# An antibody Fv against a dioxygenase ferredoxin, edit by edit

The starting design was an antibody Fv set against the strands and loops of the 3-phenylpropionate/cinnamic acid dioxygenase ferredoxin subunit from Betaproteobacteria. Its heavy chain (HC) made most of the contacts, with the light chain (LC) at the edge.

Target sequence: MALHKVCKVGDVPEGGCFRAEVDGMPALAVFHVDQGYFVMNDTCSHGEASLSEGEIEDGQVECPWHNARFCIKTGEALTFPAVEPQKVYRIKLVDDDIMVEE

Starting design: VH: QVQLQESGPGLVKPSETLSLTCTVSGFSSNDDWDHWVRQAPGKGLEWLGVIYNDILERYNTPFTSRLTISVDTSKNQFSLKLSSVTAADTAVYYCARNNPIEGEHWGQGTLVTVSS VL: EIVLTQSPDFQSVTPKEKVTITCRASQSVSNKLHWYQQKPDQSPKLLIKHVSTLESGIPSRFSGSGSGTDFTLTINSLEAEDAATYYCQQSTGARYTFGQGTKLEIK

Modelled complex:
């Protein structure tokens, strides 16, 4: 299994999101919620919107174009029009580096 | 009533791997944060790391290269493996879980001694 | 690394008195400061989370205050069962840290 560095913990505001570009991967949304950092594909599974630009509330992110909500920790689609979950990644923090497994 | 119980060998030789398991009973959720904390004799508390539902793992910086935390959700267990131990790793090891519904619960702790 | 420094290290106290324990962080921890109680030969028990929120089942004589880098745990009208070591703990950084502890004993 390969680890890819996504960004540093300092790049992600607490309770916020950071959009990361990683060679060979789709754009990623990195969230700092609860006791950790969570990573999913930045492009909403319902459409072309960027989830890193969406509102964050109660551990959920709202797609800015269609108001679909996803669970930040699991990628689960929670409200219409989303029916397909977001791809989430397994995360490992190495010092200050946020790493994902593919 | 949630209960946590640490288990594993109480004596480990230097350079070997310390291995512990925490068994959780009474409640299981999908939003559990599972921690390991240790306390050297007569000393304060030291956080080791956390795992969340086999999705996220974080380790305290001194342990990044030696510590692995894993979870077995089917058995409601999580584990610690600390490689290349020395006398400095002698401590009481605690497991702890928190989630939004049940709050925070700790095991009773288990003493692990690293000695020849 | 965020260092938490508690004061005092040790205090001998009389029942029914008010006790204060302070915790100073080496940098801001926002509201991510928590207090634990550890009685001899027992595991730690969470008393207060997020500066001032009492955990369920904790007596109201315990209270917390502060912000940023300076925090206080207060025990109003100390009881004999409160003899223990108290730790502050922060959860804002890449790694969680505990204060060195404050041991309270009953006179």
């Amino acid at each position: 299994m390969a680890l890819h560095k996504v960004c540093k913990v300092g790049d992600v505001p607490e309770g916020g999101c950071f959009r990361a570009e990683v060679d060979g991967m789709p754009a990623l949304a990195v969230f700092h919620v609860d006791q950790g950092y969570f990573v999913m594909n930045d492009t909403c599974s319902h459409g072309e919107a960027s989830l890193s630009e969406g509102e964050i509330e109660d551990g959920q992110v709202e797609c800015p174009w269609h108001n679909a909500r996803f669970c930040i920790k699991t990628g689960e689609a929670l409200t219409f029009p989303a029916v397909e979950p977001q791809k989430v990644y397994r995360i490992k923090l190495v010092d200050d580096d946020i790493m994902v497994e593919e | 009533q949630v209960q946590l119980q640490e288990s594993g060998p109480g004596l480990v030789k230097p350079s070997e791997t310390l291995s512990l398991t925490c068994t959780v009973s009474g409640f299981s959720s999908n939003d559990d944060w599972d921690h390991w904390v240790r306390q050297a004799p007569g000393k304060g508390l030291e956080w080791l790391g956390v795992i969340y539902n086999d999705i996220l793992e974080r380790y305290n910086t001194p342990f990044t290269s030696r510590l692995t935390i894993s979870v077995d959700t089917s058995k409601n267990q999580f584990s610690l493996k600390l490689s290349s131990v020395t006398a400095a790793d002698t401590a009481v090891y605690y497991c702890a879980r928190n989630n939004p519904i049940e709050g925070e619960h700790w095991g009773q702790g288990t003493l692990v001694t690293v000695s020849s | 690394e965020i260092v938490l420094t508690q004061s005092p290290d040790f205090q001998s106290v009389t029942p029914k008195e008010k006790v204060t324990i302070t915790c100073r962080a080496s940098q801001s921890v926002s509201n991510k400061l928590h207090w634990y109680q550890q009685k001899p030969d027992q595991s730690p028990k969470l008393l207060i989370k997020h500066v001032s929120t009492l955990e369920s089942g904790i007596p109201s004589r315990f209270s917390g205050s502060g912000s940023g880098t300076d925090f206080t745990l207060t025990i109003n009208s100390l009881e004999a069962e409160d003899a223990a070591t108290y730790y502050c703990q922060q959860s804002t950084g890449a790694r969680y840290t505990f204060g060195q502890g404050t041991k309270l004993e009953i006179k």

Binder residues carry an HC or LC label, and unlabelled residues are the target's. Numbering is sequential along each chain.

CDR-H2 ran beside a target strand, hydrogen-bonding backbone to backbone with I91 and L93. CDR-H1 lay against D34, Q35 and F38, and both chains offered hydrogen bonds to Q35. All structures and outcomes here are computed predictions, plausible but untested by experiment.

Each candidate was built on the best design so far, called the baseline.

## CDR-H1 and a target lysine

HC D31M replaced an aspartate that formed a salt bridge with K73 while sitting near the like-charged D34. After this edit, the binder was predicted to bind far more loosely. It could not be placed reliably on the target, so the salt bridge may have been worth more than any relief from repulsion.

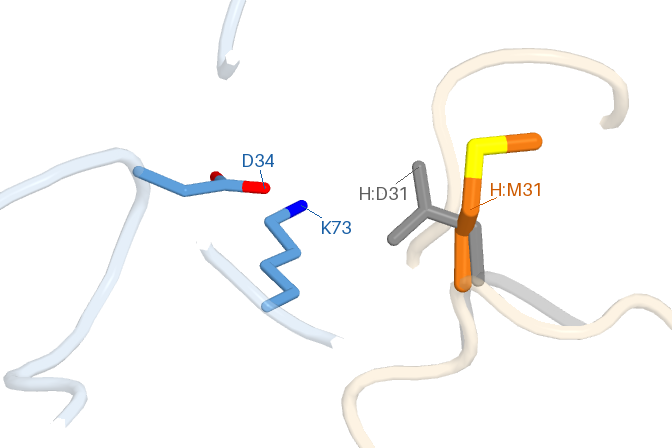
HC D31M laid onto the baseline's pose, with the old side chain gray, the new one orange, and target D34 and K73 blue. The close-ups each come from a single predicted structure, whose polar contacts are dashed; only those that persist from model to model count as bonds in the text.

## The CDR-L3 edge

LC S91D changed a serine that had no consistent contact with the target. This variant was expected to bind more tightly, and it became the baseline. The aspartate made no lasting contact either, and HC H35 lost its hydrogen bond to Q35, so the contacts do not explain the gain.

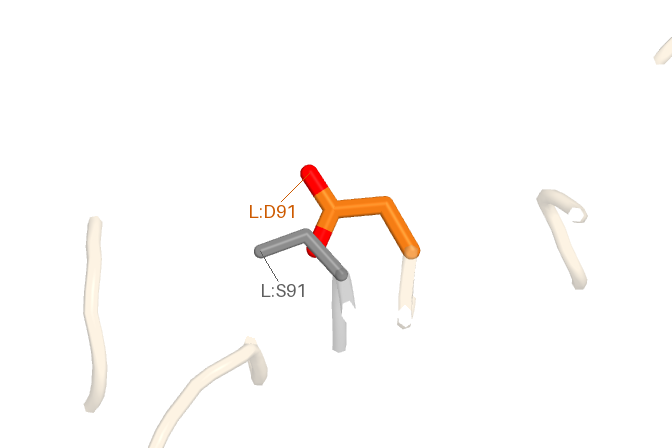
LC S91D, with no target residue near enough to draw.

LC A94D replaced an alanine that grazed Q35, G36 and L93. Here, the prediction was weaker binding. The new aspartate rested against D95, and bringing like charges together probably carried a cost.

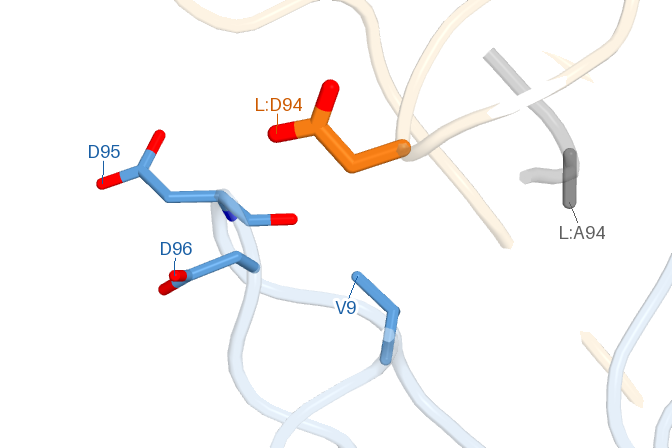
LC A94D near target V9, D95 and D96, with the old binder laid onto the new pose.

## CDR-H2 along the target strand

HC Y52M removed a ring that leaned on F38 and K73. With this edit built in, the target was predicted to find the Fv a looser partner. Methionine reached K73 but not F38, and HC W33 lost its hydrogen bond to D34. A flexible chain seemed a poor substitute for a broad aromatic face.

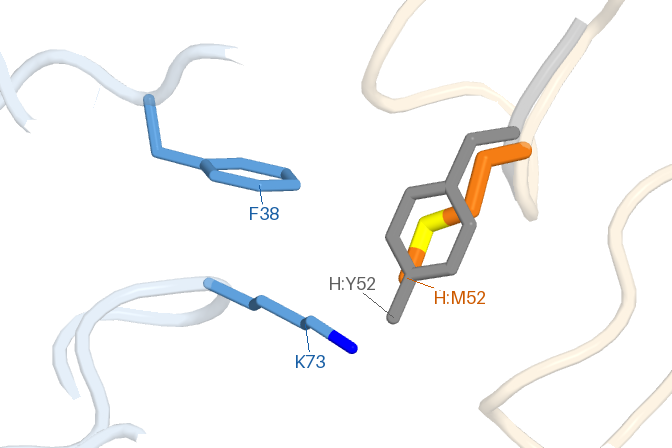
HC Y52M beside target F38 and K73.

HC Y59E swapped out a tyrosine lying against K92. Afterward, the binder was expected to hold on more loosely. Glutamate only brushed K92 and L93, forming no salt bridge. Lysine has a long hydrocarbon stem, and covering it with a ring may have mattered more than offering an opposite charge.

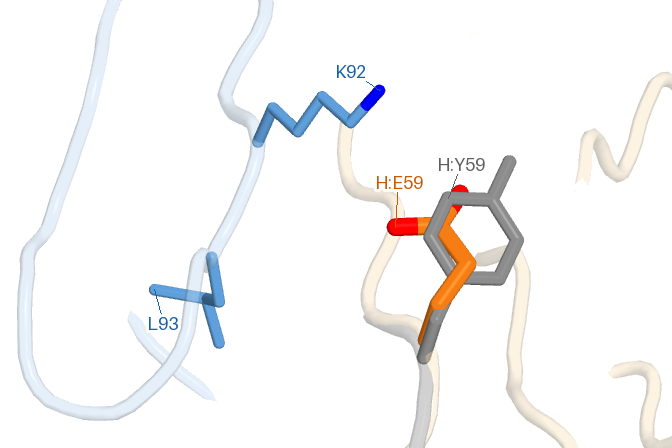
HC Y59E beside target K92 and L93.

HC I55F + HC L56M changed an isoleucine whose backbone paired with I91 and a leucine nestled against G36, Y37 and I91. The variant was expected to bind less tightly than the baseline. Phenylalanine kept the backbone bond and touched V88, Y89 and I91, while methionine kept G36 and I91 but lost Y37. New contacts evidently did not guarantee a better fit, though neither edit can be blamed alone.

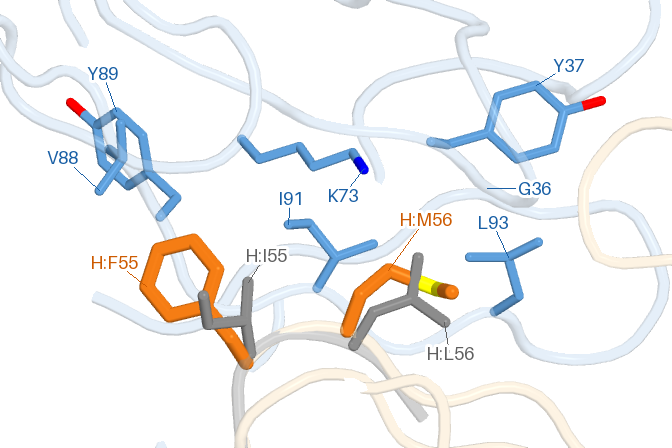
HC I55F + HC L56M among target G36, Y37, V88, Y89 and I91.

HC L56N changed only that leucine, putting an amide by G36, Y37 and I91. The computed verdict was weaker binding. Asparagine still touched I91 and hydrogen-bonded to the Y37 backbone, but that probably failed to repay the cost of stripping water from a polar group in a greasy spot.

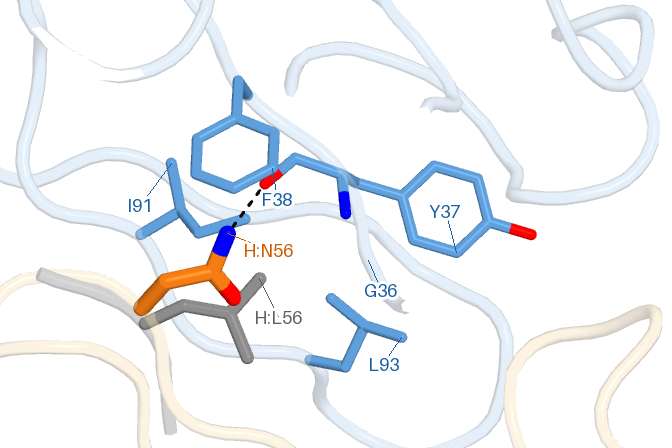
HC L56N among target G36, Y37, F38, I91 and L93.

## CDR-L3 and the acidic loop

LC R95K exchanged an arginine that had no stable hold on the target. With lysine in place, the target was predicted to find the Fv an essentially unchanged partner, and the baseline stayed. Lysine found no regular contact either, consistent with a charge-preserving swap at the periphery.

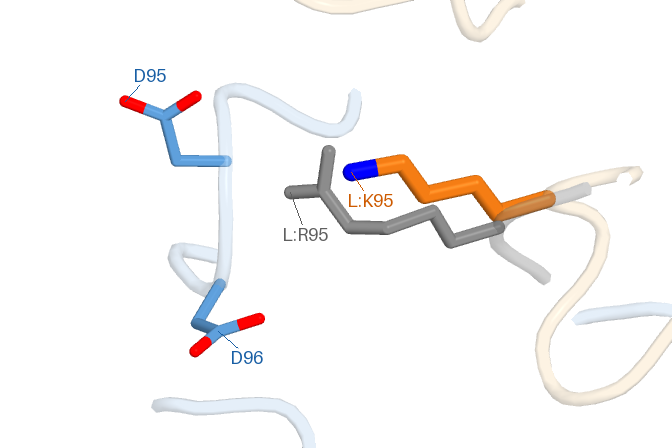
LC R95K near target D95 and D96.

## The aromatic residues around target F38

HC Y52V put a small, branched side chain where tyrosine had met F38 and K73. After this edit, predicted binding was far weaker, and no dependable bound arrangement emerged. Together with the methionine result, this suggested that the position needed the ring's reach and shape, beyond mere hydrophobicity.

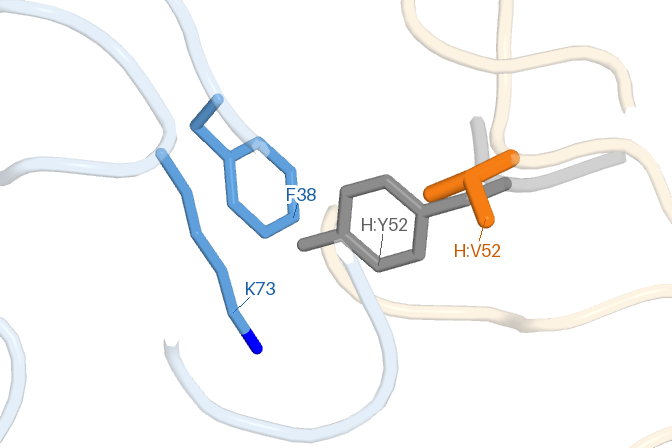
HC Y52V laid onto the baseline's pose, beside target F38 and K73.

HC W33D replaced a tryptophan that hydrogen-bonded to D34 and covered D34, Q35 and F38. This variant was expected to bind far less tightly than the baseline. Its placement was uncertain, but it plausibly suffered both from losing a large surface and from bringing negative charge toward D34.

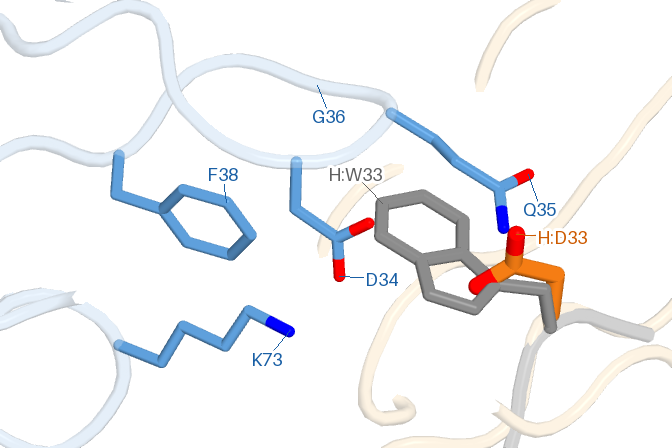
HC W33D laid onto the baseline's pose, near target D34, Q35 and F38.

HC W33F + LC K32H changed the same tryptophan along with a lysine salt-bridged to E14. Here, the prediction was much weaker binding. Phenylalanine kept the surface contacts and added K73, but could not hydrogen-bond to D34. Histidine traded the E14 salt bridge for a hydrogen bond, and HC D54 lost its salt bridge to R90. These polar losses may explain the drop, which cannot be divided between the edits.

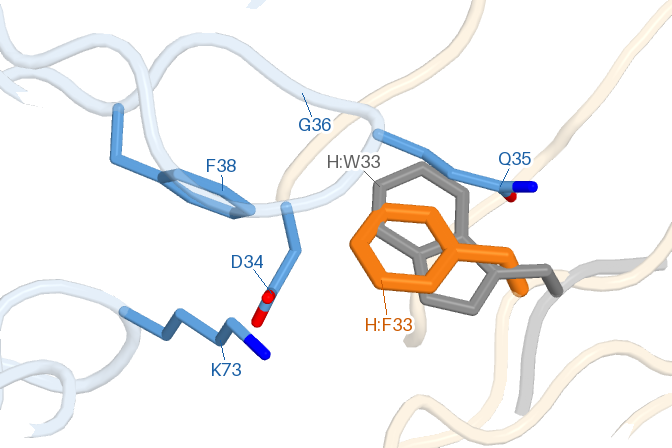
HC W33F, from the paired edit, near target D34, Q35, F38 and K73.

## CDR-H2 near target I91 and L93

HC L56K put a charge in place of the leucine touching G36, Y37 and I91. With this edit, the target was predicted to find the Fv a far looser partner. The complex had no trustworthy geometry. As with asparagine, burying a water-loving group was the likely problem.

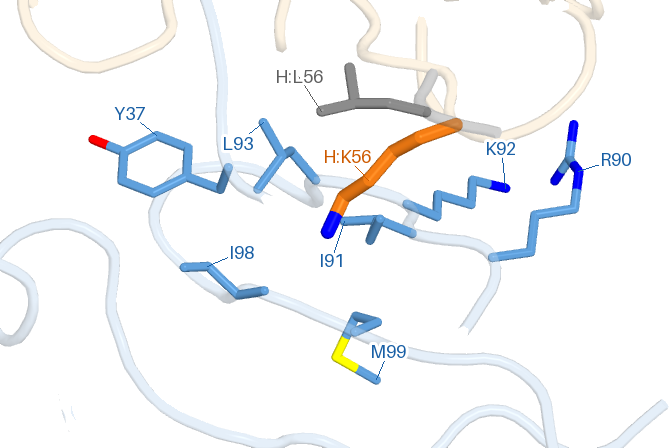
HC L56K laid onto the baseline's pose, near target Y37, R90, I91, K92 and L93.

HC L56M + HC R58K changed that leucine and an arginine that touched L93, hydrogen-bonded to the D95 backbone and formed a salt bridge with D96. After these edits, the binder was predicted to bind more tightly, and both entered the baseline. Methionine lay against F38 and I91, while lysine kept L93 and bonded to the Q35 backbone. LC K32 also gained a hydrogen bond to the D34 backbone. The pair may have seated the Fv better around that loop, but neither edit was tested alone.

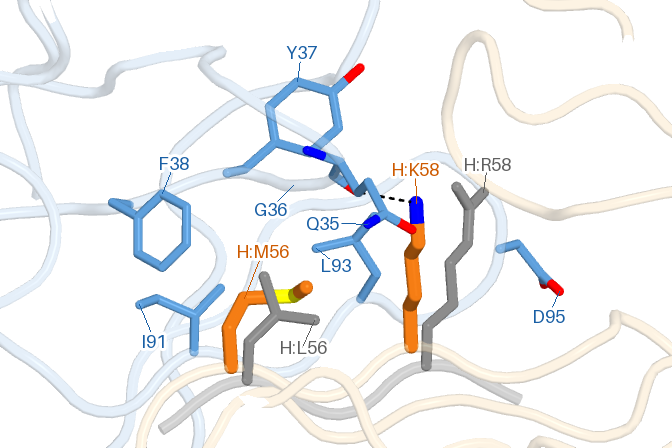
HC L56M + HC R58K among target Q35, F38, I91, L93 and D95.

## Around target Q35 and its neighboring strand

LC Y96T shortened a tyrosine that both touched and hydrogen-bonded to Q35. The variant was expected to bind more tightly than the baseline, and it was carried forward. Threonine had no persistent target contact, but HC H35 regained its bond to Q35, and HC M56 added G36 and Y37. Removing bulk perhaps let the heavy chain settle in more closely.

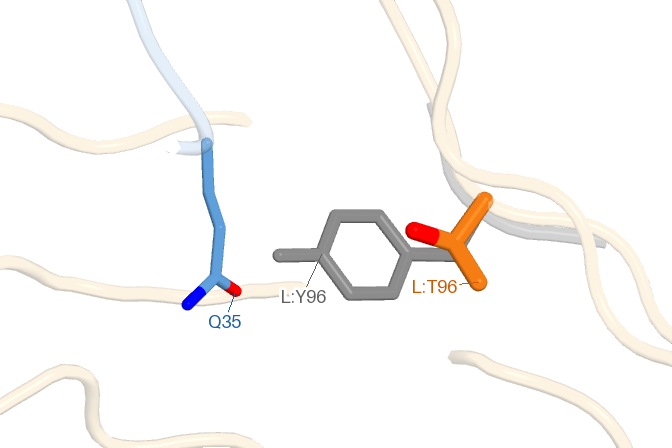
LC Y96T beside target Q35.

HC W33F, now alone, replaced the tryptophan that bonded to D34 and spanned D34, Q35, G36 and F38. The computed result was weaker binding. Phenylalanine covered those residues plus K73, but the D34 hydrogen bond and the salt bridge from HC D54 to R90 vanished again. HC M56 also lost Y37 and F38. Tryptophan's larger ring and NH donor probably helped align the surrounding interface.

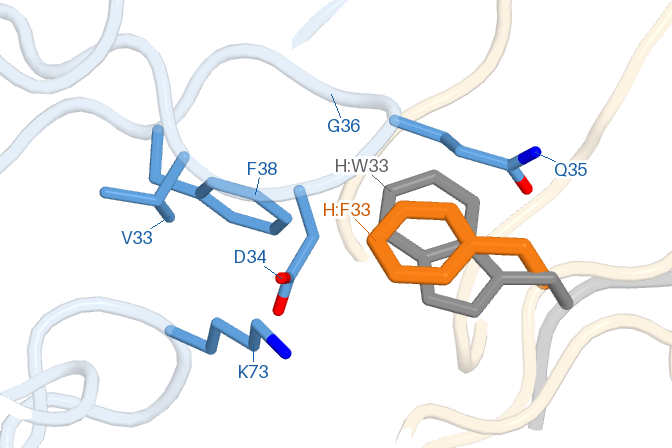
HC W33F among target D34, Q35, G36, F38 and K73.

HC M56R replaced a methionine by then surrounded by G36, Y37, F38, I91 and L93. With arginine there, the target was predicted to find the Fv a much looser partner. No reliable complex emerged, echoing lysine and suggesting that this hydrophobic patch tolerated positive charge poorly.

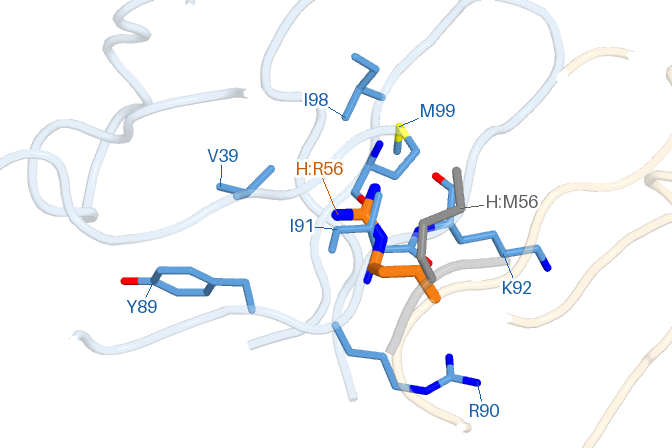
HC M56R laid onto the baseline's pose, near target Y89, R90, I91 and K92.

## The whole interface

The best design carried HC L56M + HC R58K + LC S91D + LC Y96T. It was predicted to bind far better than the start, with a confidently modelled interface.

Final design: VH: QVQLQESGPGLVKPSETLSLTCTVSGFSSNDDWDHWVRQAPGKGLEWLGVIYNDIMEKYNTPFTSRLTISVDTSKNQFSLKLSSVTAADTAVYYCARNNPIEGEHWGQGTLVTVSS VL: EIVLTQSPDFQSVTPKEKVTITCRASQSVSNKLHWYQQKPDQSPKLLIKHVSTLESGIPSRFSGSGSGTDFTLTINSLEAEDAATYYCQQDTGARTTFGQGTKLEIK

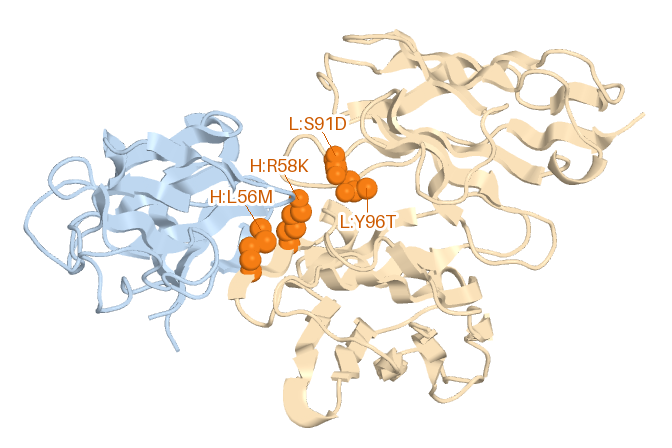
The final complex, with the target pale blue, the binder pale orange, and side chains that differ from the start as orange spheres.

## What this target wants from a binder

The predictions favor CDR-H2 paired with the backbone of I91 and L93, and a nonpolar side chain at HC 56. Methionine did best there when accompanied by lysine at HC 58. They also favor aromatic residues: tryptophan at HC 33 to cover the surface and bond to D34, tyrosine at HC 52 against F38 and K73, and tyrosine at HC 59 along K92.

Around that core, the favored design kept salt bridges from HC D31 to K73, HC D54 and HC E57 to R90, and LC K32 to E14, though only HC D31 was probed alone. Threonine at LC 96 and aspartate at LC 91 appeared to help indirectly.

The predictions argue against polar or positively charged residues at HC 56, smaller side chains at HC 33 or HC 52, removing the charge at HC 31, and acids at HC 59 or LC 94.